# Mutating a nanobody against a Chitinophaga four helix bundle

A phenylalanine stands out among the small and aliphatic side chains on one face of this target, a four helix bundle protein from Chitinophaga. Every structure and binding outcome here is predicted rather than measured.

Target sequence: MFGIRTVKLFLYMKKKGTEQVLMRQLLKSGTSIGANIEEAVGASSQRDFIYKLDISCRETRETIFWLKLLRDTQILEQKIAASMLKDSEELARIIGSIQKSIKSRNNKTTPNS

Starting nanobody: QVQLQESGGGLVQAGGSLRLSCAASGTIVSKNVMGWYRQAPGKQREWVAGILPDGSTNYADFVKGRFTISRDNAKNTVFLQMNSLKPEDTAVYYCNRFGAATIFGPAPWGKGTQVTVSS

Here is the predicted structure of the unmutated complex.
């Protein structure tokens, strides 16, 4: 019962401009991904590339969070949200694989466990 | 604008080798992070290997030691030398540059090249 009341309050506040705030958060995180990826493609070293990828990874996870929130509150149409999530989740997997590969190479000593 | 033409796939027996090529236009491979990706039927596309502008290379865990990414800057072409192939490597292989367009627009994926490894 408490969760239903919390959701109803959130939806009420949404009509007053919450949609703009949440959409701005999505735009901020999404554009940060793009900016850091473009900086990473210009990187002259693997270390700088890893650093920019780490930033992009966090922003991708944040973008996924906002997309799910906007989908589940019906602010964003289901079809649009599903398409954007598919692409964002693919990117997160790709970045994660690259990060794992680079970290393994740079850290030759594996953890004991 | 950016166009990527993969080639060099085919049918090969387990333990065999193939060399994939990716001819690029509309982008300069030596100034971009270039990568190989693969997608098996019913599976999600996964990263295989990458090469940075400085020539540094990286590989997914499942590929370590068997594949080598390289490039020919004069031909604007990226390669993937695949040795010791396994049936699990069966997939369509794609090349692409890493960039912001893959996040917020239609991914500029080529047709790919089919690699089939028979047991």
């Amino acid at each position: 019962m408490f969760g239903i009341r919390t959701v109803k309050l959130f939806l009420y506040m949404k009509k007053k401009g919450t949609e703009q705030v949440l959409m701005r958060q999505l735009l901020k995180s999404g554009t940060s991904i793009g900016a850091n990826i473009e900086e990473a493609v210009g990187a002259s070293s693997q270390r700088d590339f890893i650093y920019k990828l780490d930033i992009s990874c966090r922003e991708t996870r944040e973008t996924i969070f906002w997309l799910k929130l906007l989908r589940d509150t019906q602010i964003l149409e289901q079809k649009i949200a599903a398409s954007m999530l598919k692409d964002s989740e693919e990117l997160a997997r790709i970045i994660g694989s690259i990060q794992k590969s680079i970290k393994s190479r740079n850290n030759k000593t594996t953890p004991n466990s | 604008q950016v166009q990527l033409q993969e080639s060099g796939g085919g049918l090969v027996q387990a333990g065999g080798s193939l060399r994939l090529s990716c001819a690029a236009s509309g982008t300069i491979v030596s100034k971009n992070v270039m990568g190989w990706y693969r997608q098996a039927p019913g599976k999600q596309r996964e990263w295989v290997a990458g090469i940075l502008p400085d020539g540094s290379t990286n590989y997914a865990d499942f590929v370590k030691g068997r594949f080598t990414i390289s490039r020919d800057n004069a031909k604007n072409t990226v390669f993937l030398q695949m040795n010791s192939l396994k049936p699990e490597d069966t997939a369509v292989y794609y090349c692409n540059r890493f960039g912001a367009a893959t996040i917020f627009g239609p991914a500029p994926w080529g047709k790919g090249t089919q690699v089939t490894v028979s047991s």

Numbering runs sequentially along each chain, without an antibody scheme. The phenylalanine is target F49, just past the A43–S45 loop. Mutations always belong to the binder, and the residues they contact belong to the target.

## Round 1: L52I/P106I

L52 in CDR2 rests against target Q46 and F49, while P106 in CDR3 has no consistent partner. With L52I/P106I in place, the binder is predicted to outbind the starting design, and both mutations carry forward.

The pose shifts: I52 adds S45 to its contacts, binder D54 hydrogen-bonds to the Q46 backbone, and I106 grazes E38. A closer fit beside the loop may help, but neither mutation is isolated.

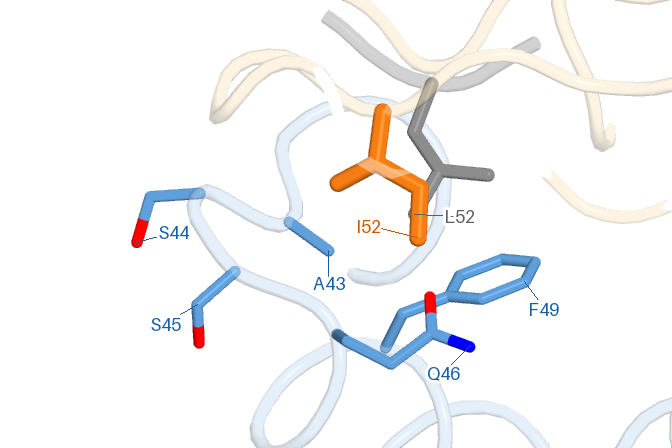
L52I beside target S45, Q46 and F49, with the old side chain gray, the new one orange and target residues blue. Only one of the repeated predictions is pictured each time, with dashes for its possible hydrogen bonds; the text goes by what most predictions agree on, which may be fewer bonds.

## Round 2: K31F/I52V/P53W/A101Y

K31 brushes target V41 and G42, I52 contacts S45, Q46 and F49, P53 lies against A43 and S44, and A101 has no regular contact. Owing to these mutations, the modelled complex weakens sharply, and they are dropped.

No reliable pose emerges. Three new aromatic side chains may crowd the interface, though the cause cannot be assigned.

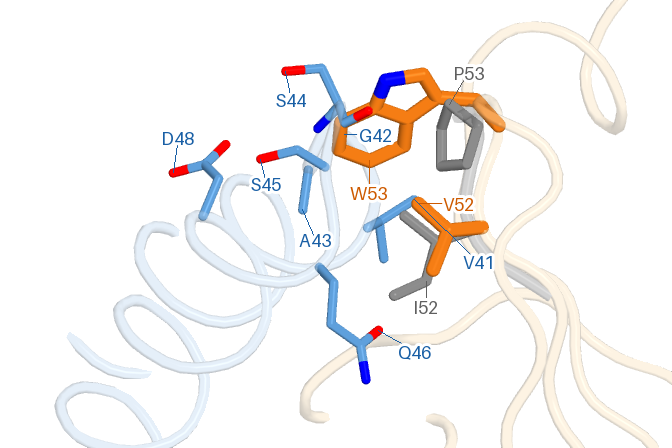
I52V and P53W laid onto the earlier pose, near target V41 through Q46.

## Round 3: D54Q/F98N/G99H/F104Y

D54 hydrogen-bonds to the target backbone at S44 and Q46. F98 nestles among A40, F49, L53, I95 and I98, G99 skims I37, and F104 meets G30. The change seems to hurt predicted binding badly and is discarded.

The variant has no dependable placement. One plausible cost is putting polar asparagine into a hydrophobic patch.

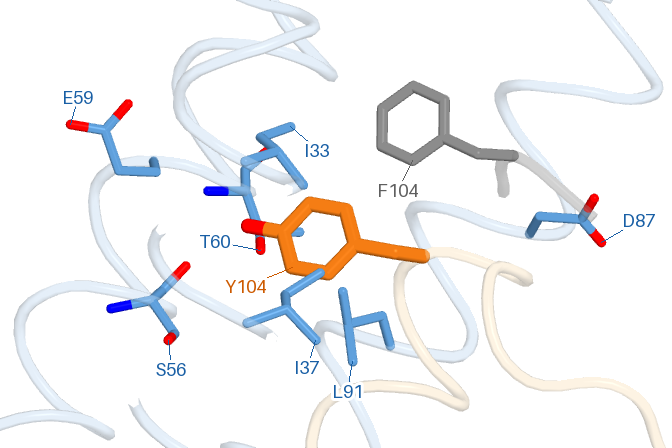
F104Y laid onto the earlier pose, near target I33, I37, D87 and L91.

## Round 4: V33A/S56P/G99L/F104L

V33 in CDR1 contacts target V41 and F49, with a backbone hydrogen bond to V41. S56 touches Q46, G99 skims I37, and F104 meets G30. With these mutations, the binder is predicted to fall far below the best design so far.

Its pose is unresolved. Alanine offers less packing surface, and adding proline or replacing glycine could strain the binder's loops.

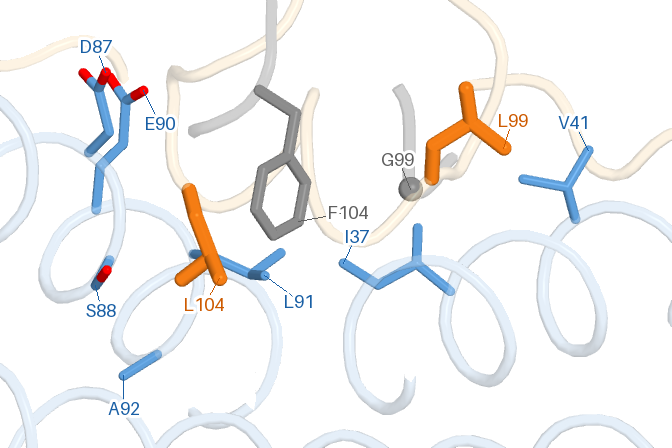
F104L and G99L laid onto the earlier pose, near target I37, V41, D87 and L91.

## Round 5: N58L/F98L/A100G/T102E

N58 hydrogen-bonds to target Q46 and R105, F98 occupies the patch around F49 and L53, and A100 and T102 lightly touch I37 and D87, respectively. Owing to these mutations, the predicted complex strengthens, and all four are kept.

In a shifted pose, L58 meets I102, L98 meets I37, and the G100 backbone hydrogen-bonds to E38. E102 finds no lasting partner. Binder R45 and W109 gain contact with E90, so the benefit may come from reseating the whole nanobody.

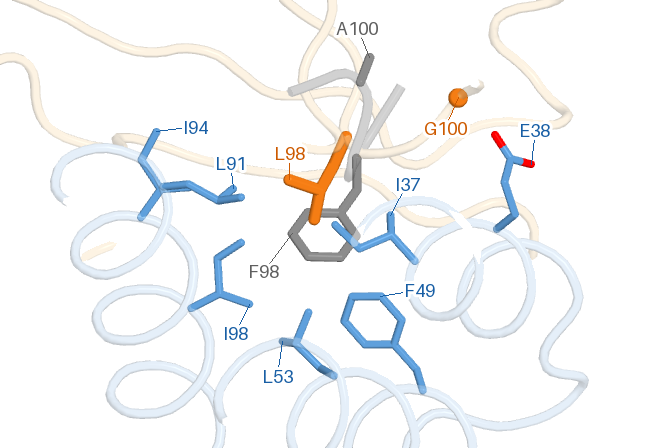
F98L and A100G near target I37, E38, F49 and L53.

## Round 6: P53T/L58Y

P53 now sits against target V41, and L58 against I102. The change seems to do little to predicted binding and is not adopted.

Y58 hydrogen-bonds to Q46 and lies along I102 and R105, while T53 only grazes V41. Gains and losses may cancel.

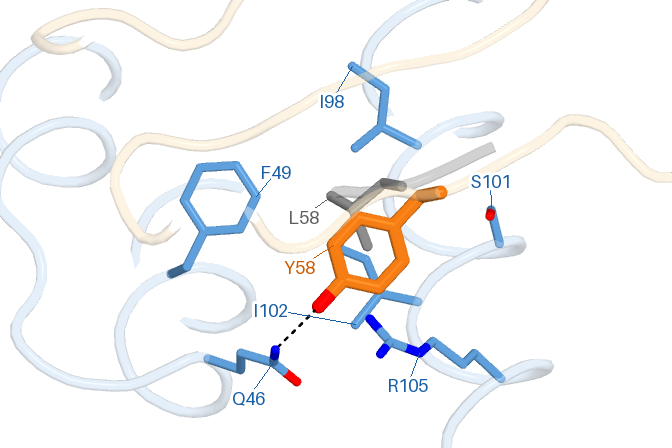
L58Y near target Q46, I102 and R105.

## Round 7: F104I

F104 now lies among target T63, M84, D87 and S88. With F104I in place, the binder is predicted to roughly match the best design so far, which retains phenylalanine.

I104 contacts I33 and S88, suggesting that an aromatic ring is dispensable here.

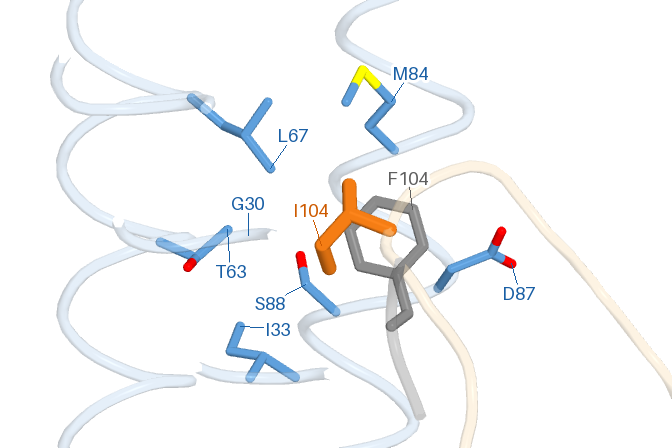
F104I near target I33, T63, M84 and S88.

## Round 8: F104V

Valine replaces the same ring beside target T63, M84, D87 and S88. With F104V, the modelled complex stays about as strong as before, and the mutation is set aside.

V104 makes no persistent contact, so packing at this position probably contributes little.

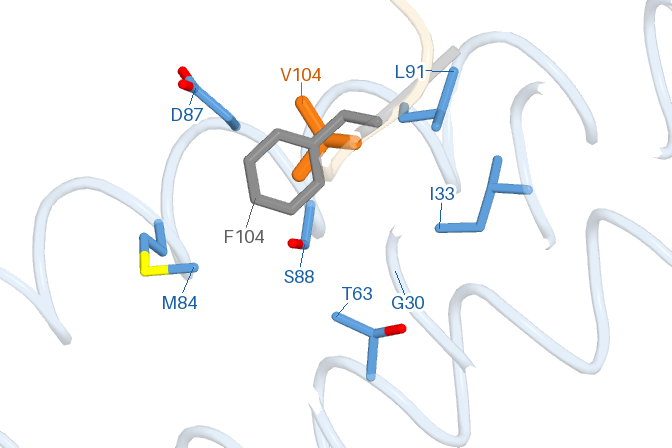
F104V near target T63, M84, S88 and L91.

## Round 9: F104D

Aspartate replaces F104 in its place by target T63, M84, D87 and S88. The change seems to hurt predicted binding severely and is rejected.

No credible pose remains. Since valine is tolerated, lost packing is an unlikely explanation. A negative charge close to D87, in partly hydrophobic surroundings, is a likelier one.

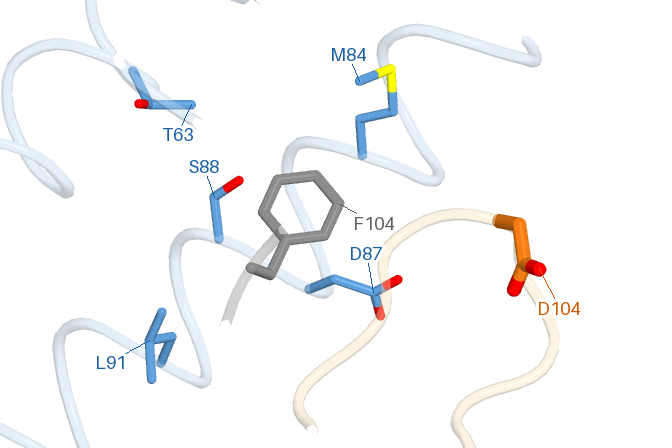
F104D laid onto the earlier pose, near target M84, D87 and L91.

## Round 10: V33E/D54Y

V33 leans on target F49, and D54 lightly touches S44, S45 and Q46. With V33E/D54Y in place, the binder is predicted to underperform the best design so far by a wide margin.

The pose is uncertain. Glutamate may be costly to bury against F49, but the tyrosine could also be responsible.

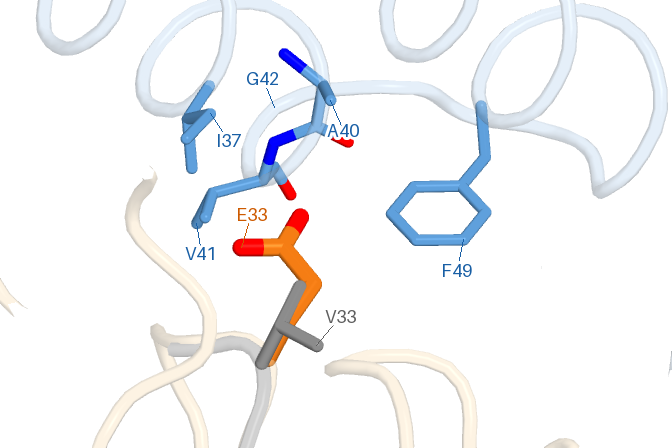
V33E laid onto the earlier pose, near target I37, V41 and F49.

## Round 11: Y59F/F104Y

The Y59 backbone hydrogen-bonds to target S101, and F104 contacts T63, M84, D87 and S88. Owing to Y59F/F104Y, the predicted complex weakens, and neither is kept.

F59 preserves the backbone bond. Y104 moves to M1, G3, T31 and G34, while binder R45 and W109 lose E90. The added hydroxyl may suit the old site poorly, although Y59F could contribute.

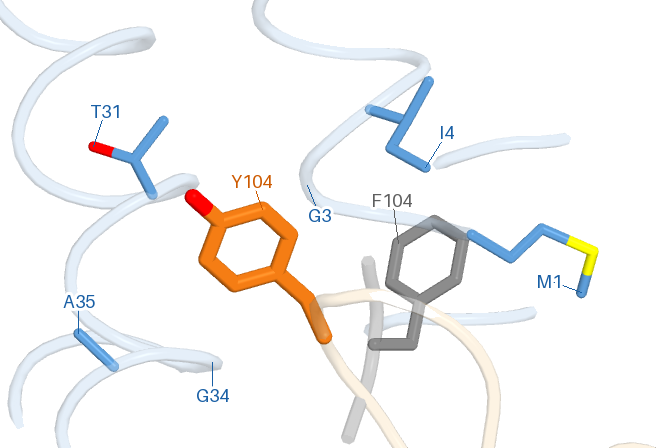
F104Y near target M1, G3, T31 and G34, with the old binder laid onto the new pose.

## Round 12: P53I

P53 rests on target V41. The P53I change seems to help predicted binding and joins the best design so far.

I53 extends along G42, A43 and S44. Binder V33 regains its backbone bond to V41, and I52 regains S45, although G100 loses its bond to E38. The branched side chain probably settles CDR2 against the target loop.

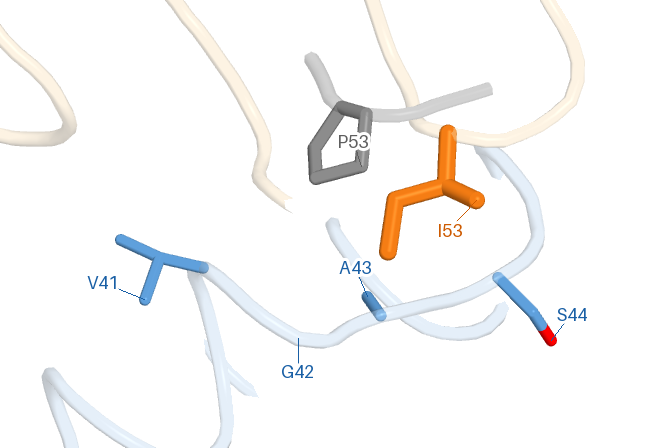
P53I beside target V41, G42, A43 and S44.

## Round 13: G105L

G105 has no stable contact with the target. With G105L in place, the binder is predicted to trail the best design so far badly.

L105 reaches F2, I33, G34, I37 and L91, but the pose shifts, breaking the V33 backbone bond to V41 and the I53 contact with A43. The new packing apparently comes at the expense of the fit elsewhere.

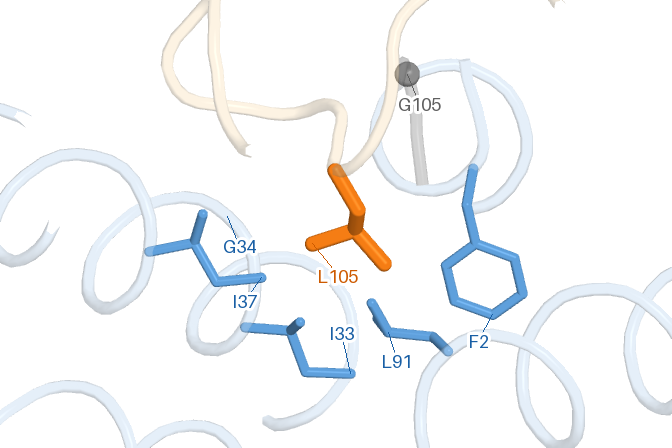
G105L near target F2, I33, I37 and L91, with the old binder laid onto the new pose.

## Round 14: D54E/R97K/I103L/F104R

D54 shares a backbone hydrogen bond with target S44, and R97 forms a salt bridge with E38. I103 contacts M84, and F104 contacts G30, I33, T63 and S88. Owing to these mutations, the modelled complex weakens greatly, and none is retained.

The binder shifts. E54 only brushes S44, K97 loses the bridge, and L103 and R104 merely graze the target's N terminus. Any of these losses could matter.

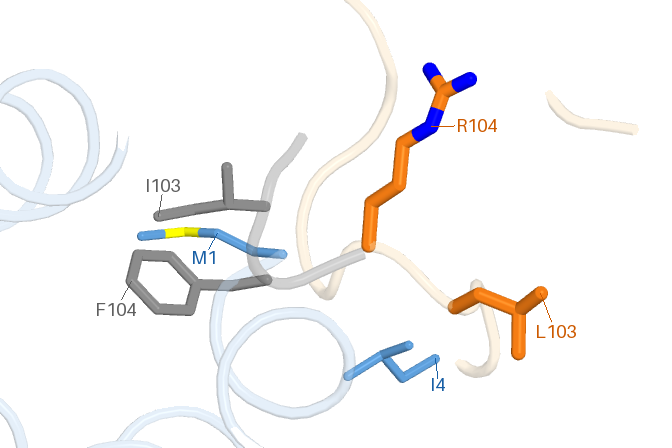
F104R and I103L near target M1 and I4, with the old binder laid onto the new pose.

## Round 15: I52L/I53T

I52 contacts target S45, Q46 and F49, while I53 lines G42, A43 and S44. The change seems to hurt predicted binding, so both isoleucines stay.

L52 keeps only F49, T53 skims V41 and A43, and the V33 backbone bond disappears. A looser hold on the loop is the likely cost.

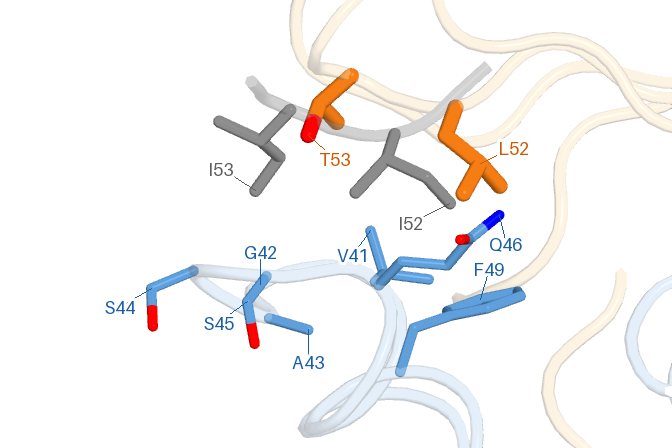
I52L and I53T beside target V41 through Q46 and F49.

## Round 16: L58N/L98F

L58 contacts target Q46, F49 and I102, and L98 contacts I37 and L53. With these starting residues restored, the binder is predicted to fall far short of the best design so far.

N58 hydrogen-bonds to Q46, and F98 additionally reaches V41, F49 and I98. Yet the pose shifts, and the binder loses contacts at A43 and S44. At least one leucine seems important for seating it.

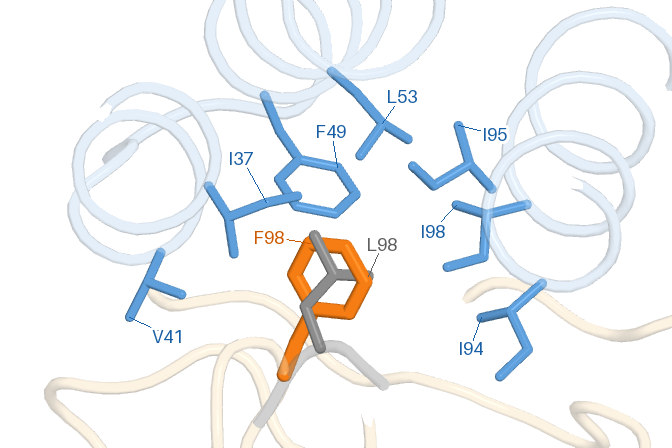
L98F among target I37, V41, F49, L53 and I98.

## The resulting design

The best design overall comes from round 12 and carries L52I/P53I/N58L/F98L/A100G/T102E/P106I. Its predicted binding is far better than the start's, with moderate confidence in the interface.

Final nanobody: QVQLQESGGGLVQAGGSLRLSCAASGTIVSKNVMGWYRQAPGKQREWVAGIIIDGSTLYADFVKGRFTISRDNAKNTVFLQMNSLKPEDTAVYYCNRLGGAEIFGIAPWGKGTQVTVSS

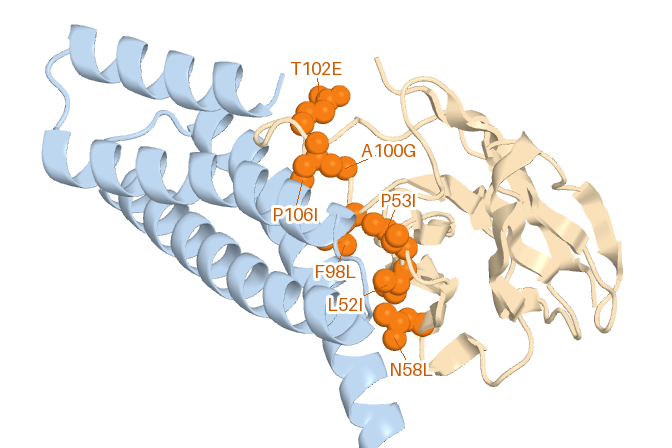
The final complex, with the target pale blue, the binder pale orange and mutated side chains as orange spheres.

## What this target wants

The predictions favor aliphatic side chains around target F49 and the neighboring loop: binder V33, I52, I53 and L58, with L98 against target I37 and L53. Only I53 has its benefit isolated by a single mutation.

The favored pose also has binder R97 paired with target E38, backbone hydrogen bonds from binder V33, D54, T57 and Y59, and framework Y37, Q44, R45, W47 and W109 along the target helix spanning E90 to S101.

Binder position 104 accepts phenylalanine, isoleucine or valine. The predictions argue against aspartate there, against leucine at 105 and, more tentatively, against mutations that gain local contacts while pulling the binder away from target V41 through S45.